# Nanobody substitutions against a bacterial DUF5615 domain-containing protein

Target: MKILIDMNLSPDWVAVFGRYNITAVHWSTVGDTREKDSVIMEWARTNGYIVFTHDLDFGSLLAATGANTPSVIQVRTQDILPSSIENIVISALNQFESSLFSGALLTVDKAQSRVRILPIKRG

Starting nanobody, numbered sequentially like the target: QVQLVESGGGLVQAGGSLRLSCAASGFTFSSNAMYWYRQAPGKEREWVAAISARRGYTRYADSVKGRFTISRDNAKNTVYLQMNSLKPEDTAVYYCNVPVIESGGGFTEYWGQGTQVTVSA

Here is the predicted structure of the unmutated complex.
């Protein structure tokens, strides 16, 4: 899978994902660091990337548009440093790989990760 | 050296079918996800389909979902794109793609030369 790391998460995730044979790029190497979430999301969709973010706005955009792609991985933990949450993130990616490939919003949390299959119904 | 060679493109009438192949070499095929992209004249290249390395999970762009099927044969180091119910808007050069992980993270993307698909009304 190709992962696009949003500006609100560390570029160090590229090396972390690389250790697990996961392709990743940080948005800071792709486009404007002040870019709107809707533009980042459209770039991910057209280029076949899964969005990795701490931001709630990507999930809201999926719900508002009813889109089937891109899949979004949303980290909801208080501590977002790779050294602190690496195992939880990688475990959730492995557990929900099929859903992420078919189109999903994955919410990663300390207690329990949750998945919603796209499209997300409004309302 | 990584090499990707697409084949199976051609001219087809709307509603018809084509099967594209991509023969791969120079990397561990079974360890890498494989991708199809396309580029229509005057447009940016766009993603079409992906297939995971081990389990063969598939993902599709909305514009082709339900009409196209990606598959792989790890014994032959080949990825396929079965294209059904073709439309004139599917006219493009189709590219095979593999991102190969580098030491220390990141990746290098490799592309084939492409195969032309033309769908006539």
């Amino acid at each position: 899978m190709k992962i696009l790391i949003d500006m609100n998460l560390s570029p160090d995730w590229v090396a972390v994902f690389g250790r697990y044979n996961i392709t990743a790029v940080h948005w800071s190497t792709v486009g404007d660091t002040r870019e709107k979430d809707s533009v980042i999301m459209e770039w991910a969709r057209t280029n076949g990337y899964i969005v990795f973010t701490h931001d709630l706005d990507f999930g809201s955009l999926l719900a508002a548009t009813g889109a089937n792609t891109p899949s979004v991985i949303q980290v909801r933990t208080q501590d977002i440093l790779p050294s602190s949450i690496e195992n939880i993130v990688i475990s959730a990616l492995n557990q929900f790989e099929s859903s992420l490939f078919s189109g999903a919003l994955l919410t990663v949390d300390k207690a329990q990760s949750r998945v919603r299959i796209l499209p997300i119904k409004r309302g | 050296q990584v090499q990707l060679v697409e084949s199976g493109g051609g001219l087809v009438q709307a509603g018809g079918s084509l099967r594209l192949s991509c023969a791969a070499s120079g990397f561990t095929f079974s360890s890498n996800a494989m991708y199809w992209y396309r580029q229509a004249p005057g447009k940016e290249r766009e993603w079409v389909a992906a297939i995971s390395a081990r389990r063969g999970y598939t993902r599709y762009a909305d514009s082709v979902k339900g009409r196209f099927t990606i598959s792989r044969d790890n014994a032959k180091n080949t990825v396929y794109l079965q294209m059904n119910s073709l439309k004139p808007e599917d006219t493009a050069v189709y590219y095979c793609n593999v991102p190969v992980i580098e030491s220390g993270g990141g990746f290098t993307e490799y592309w084939g030369q492409g195969t032309q698909v033309t769908v006539s009304a």

All structures and outcomes here are computed rather than measured, and may not reflect real binding.

## G104W+G106W

In the binder's CDR3, G104 and G106 only graze target A15 and V14, respectively. After G104W+G106W, predicted affinity is much lower, so the starting design remains the incumbent. No reliable pose emerges, perhaps because the loop needs glycine's flexibility or lacks room for two indoles.

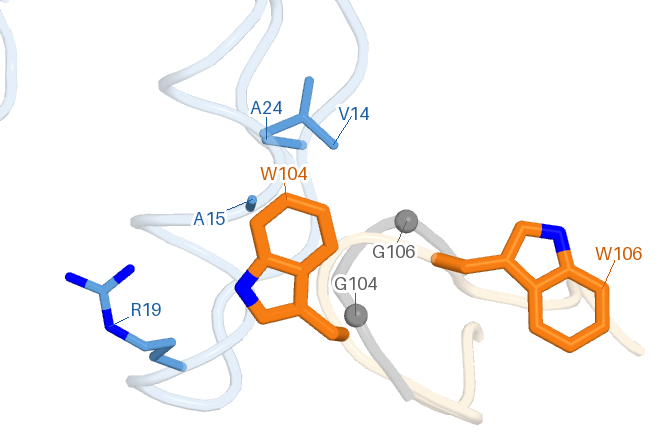
G104W and G106W near target V14, A15, R19 and A24, with old side chains gray, new ones orange and target residues blue. These views use one predicted model apiece and draw its polar contacts as dashes; some don't hold up in repeat predictions, and the text doesn't count them.

## A33T+F107Q

A33 in CDR1 brushes target M1, while F107 in CDR3 packs against target T23 and A24. The modelled variant associates more readily and becomes the incumbent.

T33 hydrogen-bonds to the target's M1 backbone and packs against its F101. Q107 still lies against target T23 and adds a hydrogen bond to the A24 backbone, while binder E109 gains one to target Y49. Both new side chains probably help by pairing with accessible backbone groups, though their contributions cannot be separated.

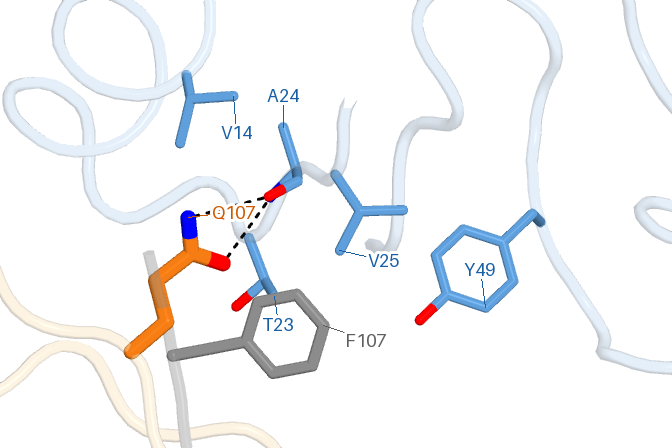
F107Q beside target V14, T23, A24 and Y49.

## Y57S+Q107E

Y57 in CDR2 rests on target E97, S98 and F101, and Q107 bonds to the target's A24 backbone. When this pair is modelled, the complex is strongly destabilized, with no dependable pose. Serine gives up the ring's packing surface, and glutamate cannot donate a hydrogen bond as glutamine can. Either could be responsible.

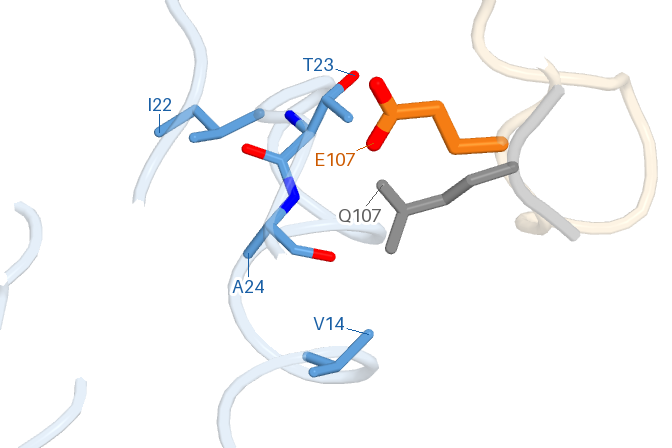
Q107E overlaid on the incumbent's pose, near target T23 and A24.

## Y57W+N97L

Here the Y57 substitution accompanies one at CDR3's N97, which hydrogen-bonds to target K2. There is reason to expect much weaker binding.

The nanobody docks differently: W57 bonds to the target's M7 backbone and packs against L9, S10, P11 and I80, while binder L97 meets target L81. Leucine cannot hydrogen-bond to lysine, which may help explain the move.

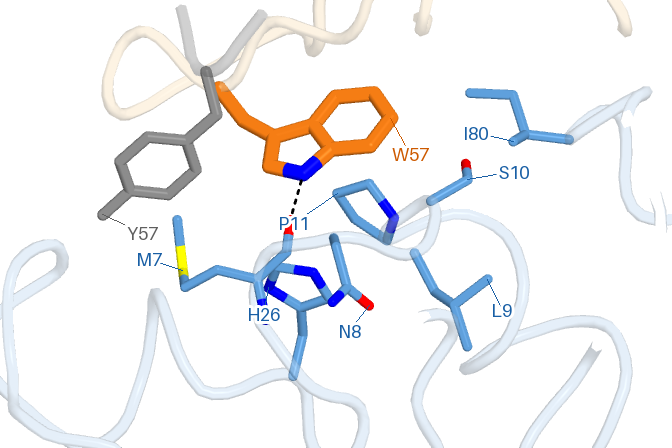
Y57W near target M7, L9, P11 and I80, with the old binder overlaid on the new pose.

## Y35V+R59L

Y35 in CDR1 packs against target K2 and bonds to its backbone. R59 in CDR2 bonds to the target's G48 backbone and leans on F101. With both replaced, the predicted interaction is badly undermined and the pose uncertain. Neither aliphatic side chain can supply those hydrogen bonds, a plausible cause.

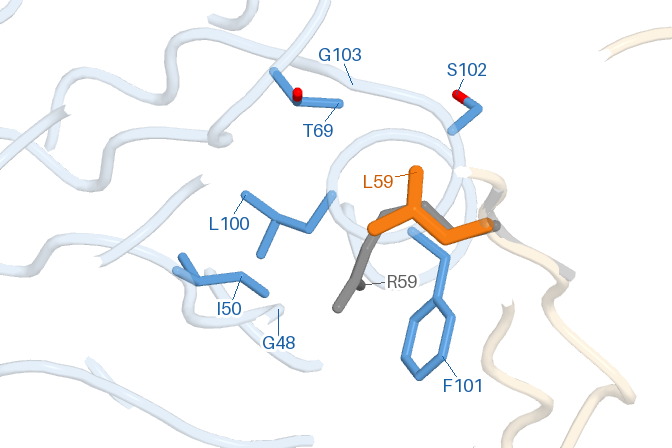
R59L overlaid on the incumbent's pose, near target G48 and F101.

## S31D+V100L

S31 in CDR1 makes a backbone hydrogen bond to target N21, and V100 in CDR3 has no consistent target contact. According to the prediction, this variant binds better, and both substitutions carry forward.

D31 keeps that bond, L100 still makes no lasting contact, and binder N32 gains a hydrogen bond to target N21. The substituted residues' own contacts don't explain the gain, so a subtle loop adjustment may be involved.

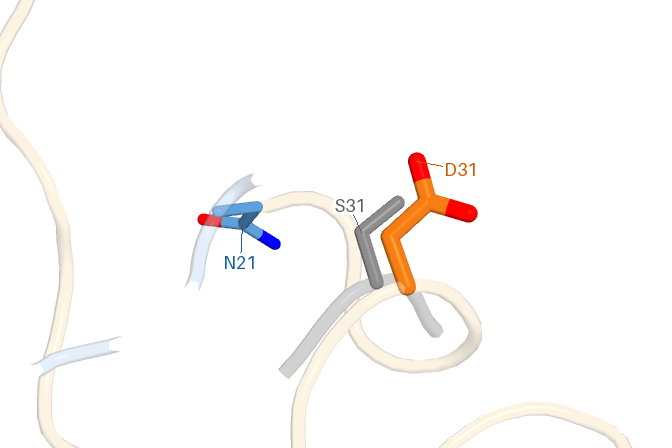
S31D beside target N21.

## Y35W+T58H

Y35 holds target K2, whereas T58 in CDR2 only skims target F101 and S102. After Y35W+T58H, computed affinity drops sharply, and no convincing pose appears. Tryptophan is aromatic but bulkier and lacks the hydroxyl, so I suspect it fits poorly against K2, although H58 could also contribute.

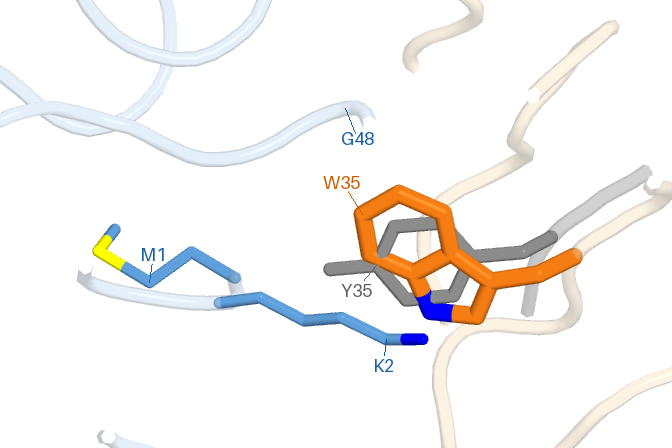
Y35W beside target M1, K2 and G48.

## T33A+P99L

T33 engages target M1 and F101, and P99 in CDR3 packs against target K2 and T23. The variant is predicted to associate far less readily, without a settled pose. Alanine forfeits the M1 hydrogen bond, but the starting design docked with alanine there, so crowding by leucine may matter too.

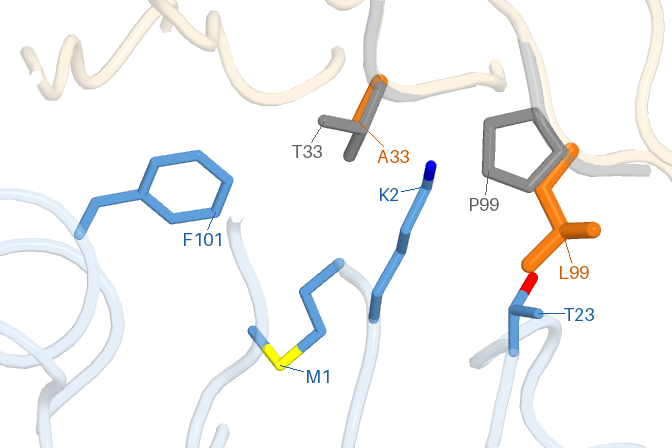
T33A and P99L overlaid on the incumbent's pose, near target M1, K2, T23 and F101.

## Y35D+R59H

Y35 grips target K2, while R59 spans target G48 and F101. In the model, these substitutions greatly destabilize the complex and leave its geometry unresolved. Aspartate near lysine sounds attractive, but it probably lacks tyrosine's reach and packing, and histidine may not reproduce arginine's contacts.

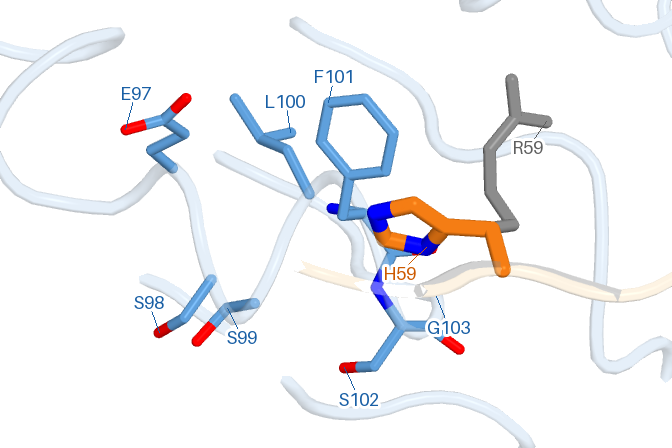
R59H overlaid on the incumbent's pose, near target F101, S102 and G103.

## S52V+Q107L

S52 in CDR2 sits against target F101, and Q107 contacts target T23 and A24. Binding is expected to be much weaker, and no trustworthy pose results. Branched valine may crowd F101. Leucine cannot make the A24 hydrogen bond, though the original phenylalanine managed without it.

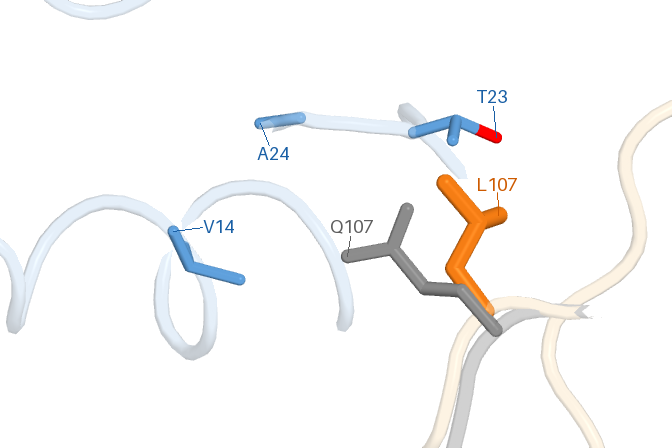
Q107L overlaid on the incumbent's pose, near target V14, T23 and A24.

## Y57S+N97A

Y57 covers target E97, S98 and F101, while binder N97 bonds to target K2. Once both are shortened, the modelled interaction is severely weakened, with no clear docking. The likely problem is losing aromatic packing and a lysine partner together.

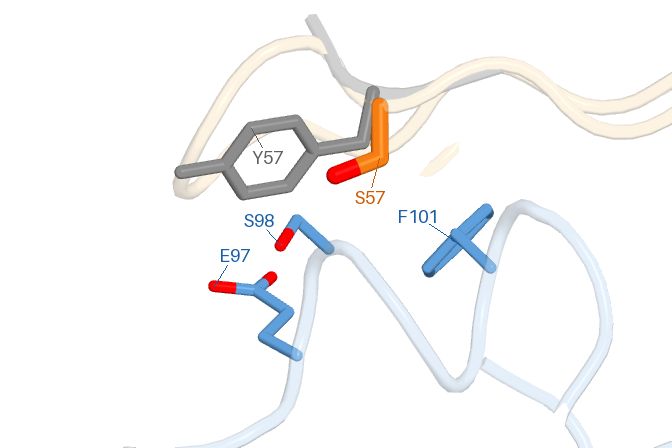
Y57S overlaid on the incumbent's pose, near target E97, S98 and F101.

## Y35L+Y57R

These tyrosines contact target K2 and the target helix bearing F101, respectively. The prediction has this variant binding far worse, without a credible pose. Leucine lacks the hydroxyl, and arginine, despite target E97 nearby, may be a poor stand-in for a flat ring.

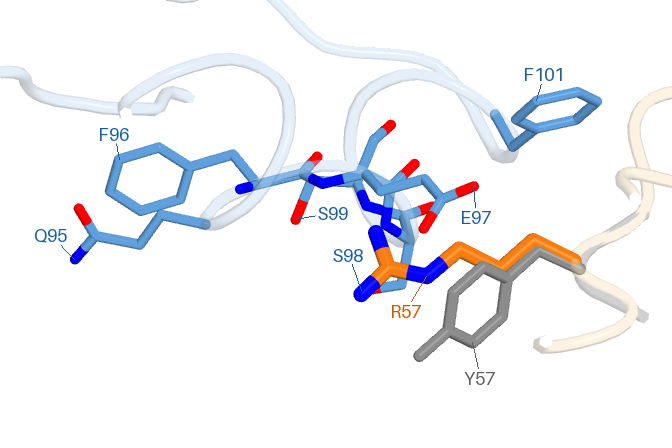
Y57R overlaid on the incumbent's pose, near target E97, S98 and F101.

## R59N+P99N

R59 touches target G48 and F101, and P99 rests on target K2 and T23. After R59N+P99N, predicted affinity is higher, making this the incumbent.

N59 hydrogen-bonds to the target's F101 backbone and packs against F101 and S102, while N99 retains proline's partners. Binder A50 gains packing on target F101, and binder I101 on target T23. The bond from binder N32 to target N21 disappears, as does the salt bridge from binder E109 to target K2. A closer fit around F101 may outweigh those losses, but neither substitution is tested alone.

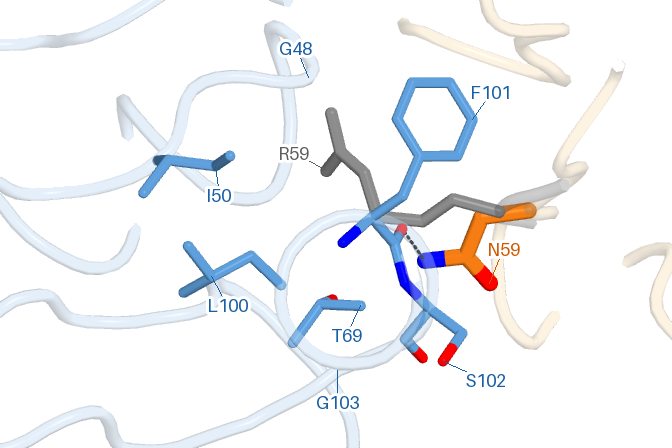
R59N beside target G48, F101 and S102.

## Y57H+N97D

Y57 packs on target E97, S98 and F101, and binder N97 offers target K2 a neutral hydrogen bond. The modelled variant associates much less readily.

Binder D97 and E109 both form salt bridges with K2, but H57 loses target E97. Hydrogen bonds from binder D31, T33 and D62 to target N21, M1 and N68, respectively, also vanish. The added charge pairs apparently cannot compensate for these scattered losses.

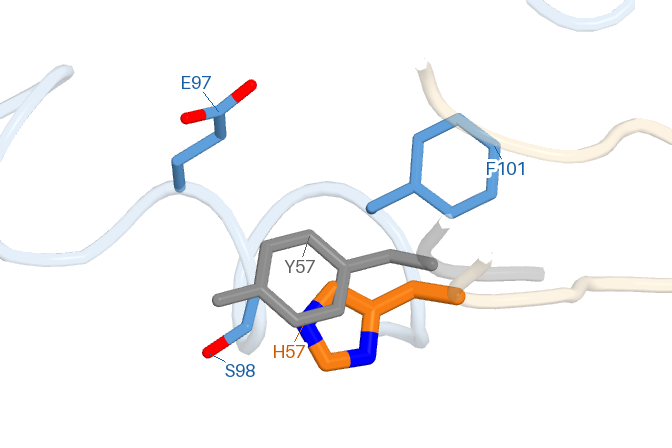
Y57H beside target E97, S98 and F101.

## Y57S+N99R

Y57 lies on the target's F101 helix, and N99 against target K2 and T23. Modelling this pair gives a far less stable complex with no reliable pose. Besides the lost ring, arginine puts bulk and positive charge beside a lysine, which is probably unfavorable.

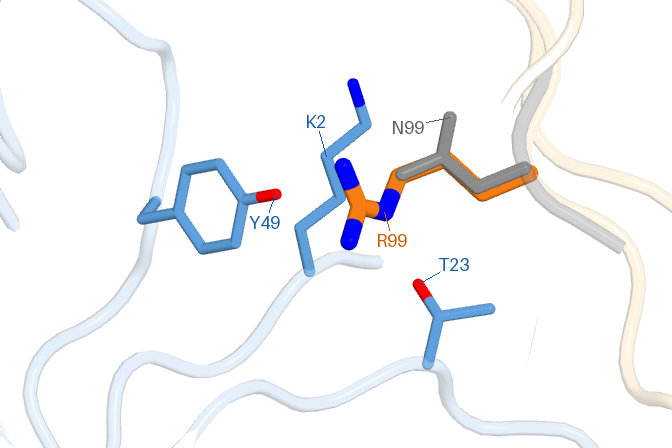
N99R overlaid on the incumbent's pose, near target K2, T23 and Y49.

## N59R+Q107L

N59 and Q107 bond to the target backbone at F101 and A24, respectively. Much weaker binding is expected, and the docking is uncertain. Arginine served at 59 in earlier incumbents, so suspicion leans toward Q107L, though the reversion may also cost something.

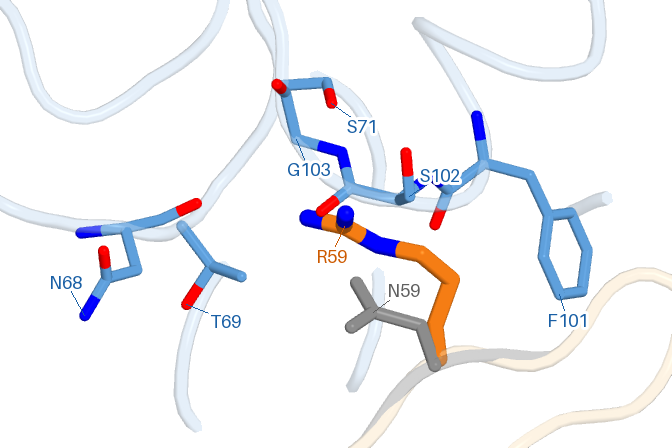
N59R overlaid on the incumbent's pose, near target F101, S102 and G103.

## S52N+N59D

S52 and N59 both contact target F101. Once they are replaced, the predicted interaction is greatly weakened and no firm pose remains. Aspartate lacks the amide's hydrogen-bond donor, and a larger residue at 52 may crowd the site.

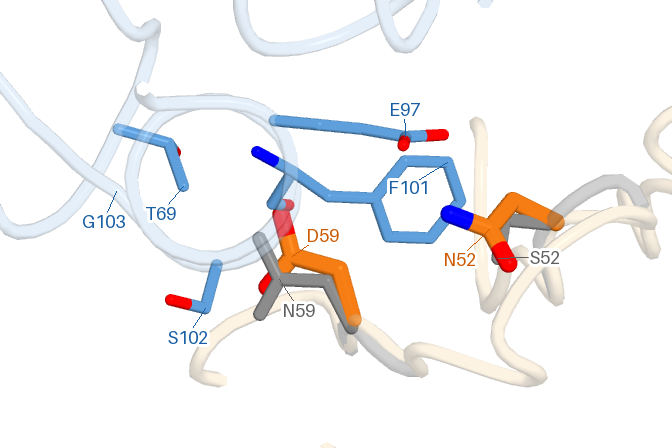
S52N and N59D overlaid on the incumbent's pose, near target E97, F101 and S102.

## What the predictions favor

The best design is S31D+A33T+R59N+P99N+V100L+F107Q, with a confidently modelled interface and far better predicted binding than the start.

Final sequence: QVQLVESGGGLVQAGGSLRLSCAASGFTFSDNTMYWYRQAPGKEREWVAAISARRGYTNYADSVKGRFTISRDNAKNTVYLQMNSLKPEDTAVYYCNVNLIESGGGQTEYWGQGTQVTVSA

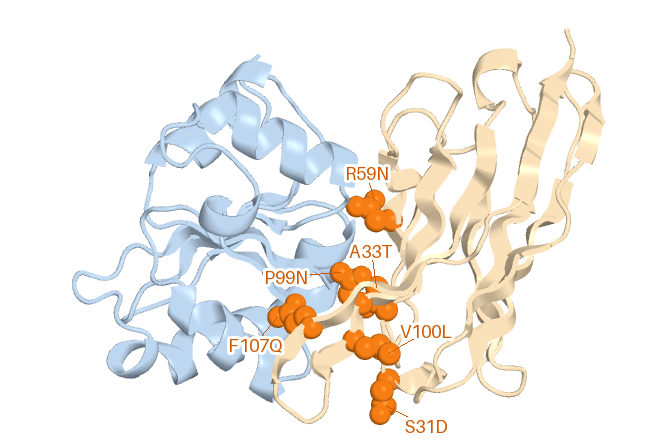
The final complex, with the target pale blue, the binder pale orange and substituted side chains as orange spheres.

Around target K2, the predictions favor hydrogen-bonding tyrosines at binder 35 and 37, neutral asparagine at 97 and a compact residue at 99. Around target F101, they favor tyrosine at 57 and small side chains at 33, 50, 52 and 59.

Target backbone groups are recurring partners, with binder T33 reaching M1, N59 reaching F101 and Q107 reaching A24. Binder D31 and I101 cover the area around target N21. In the framework, W47 meets target T46, N47 and G48, and D62 meets target N68.

Avoid replacing Y35, Y57 or N97, putting tryptophans at both 104 and 106, enlarging 52, placing leucine or arginine at 99, or turning the interface amides into acids. Because every design changes two positions, these warnings are inferences from pairs.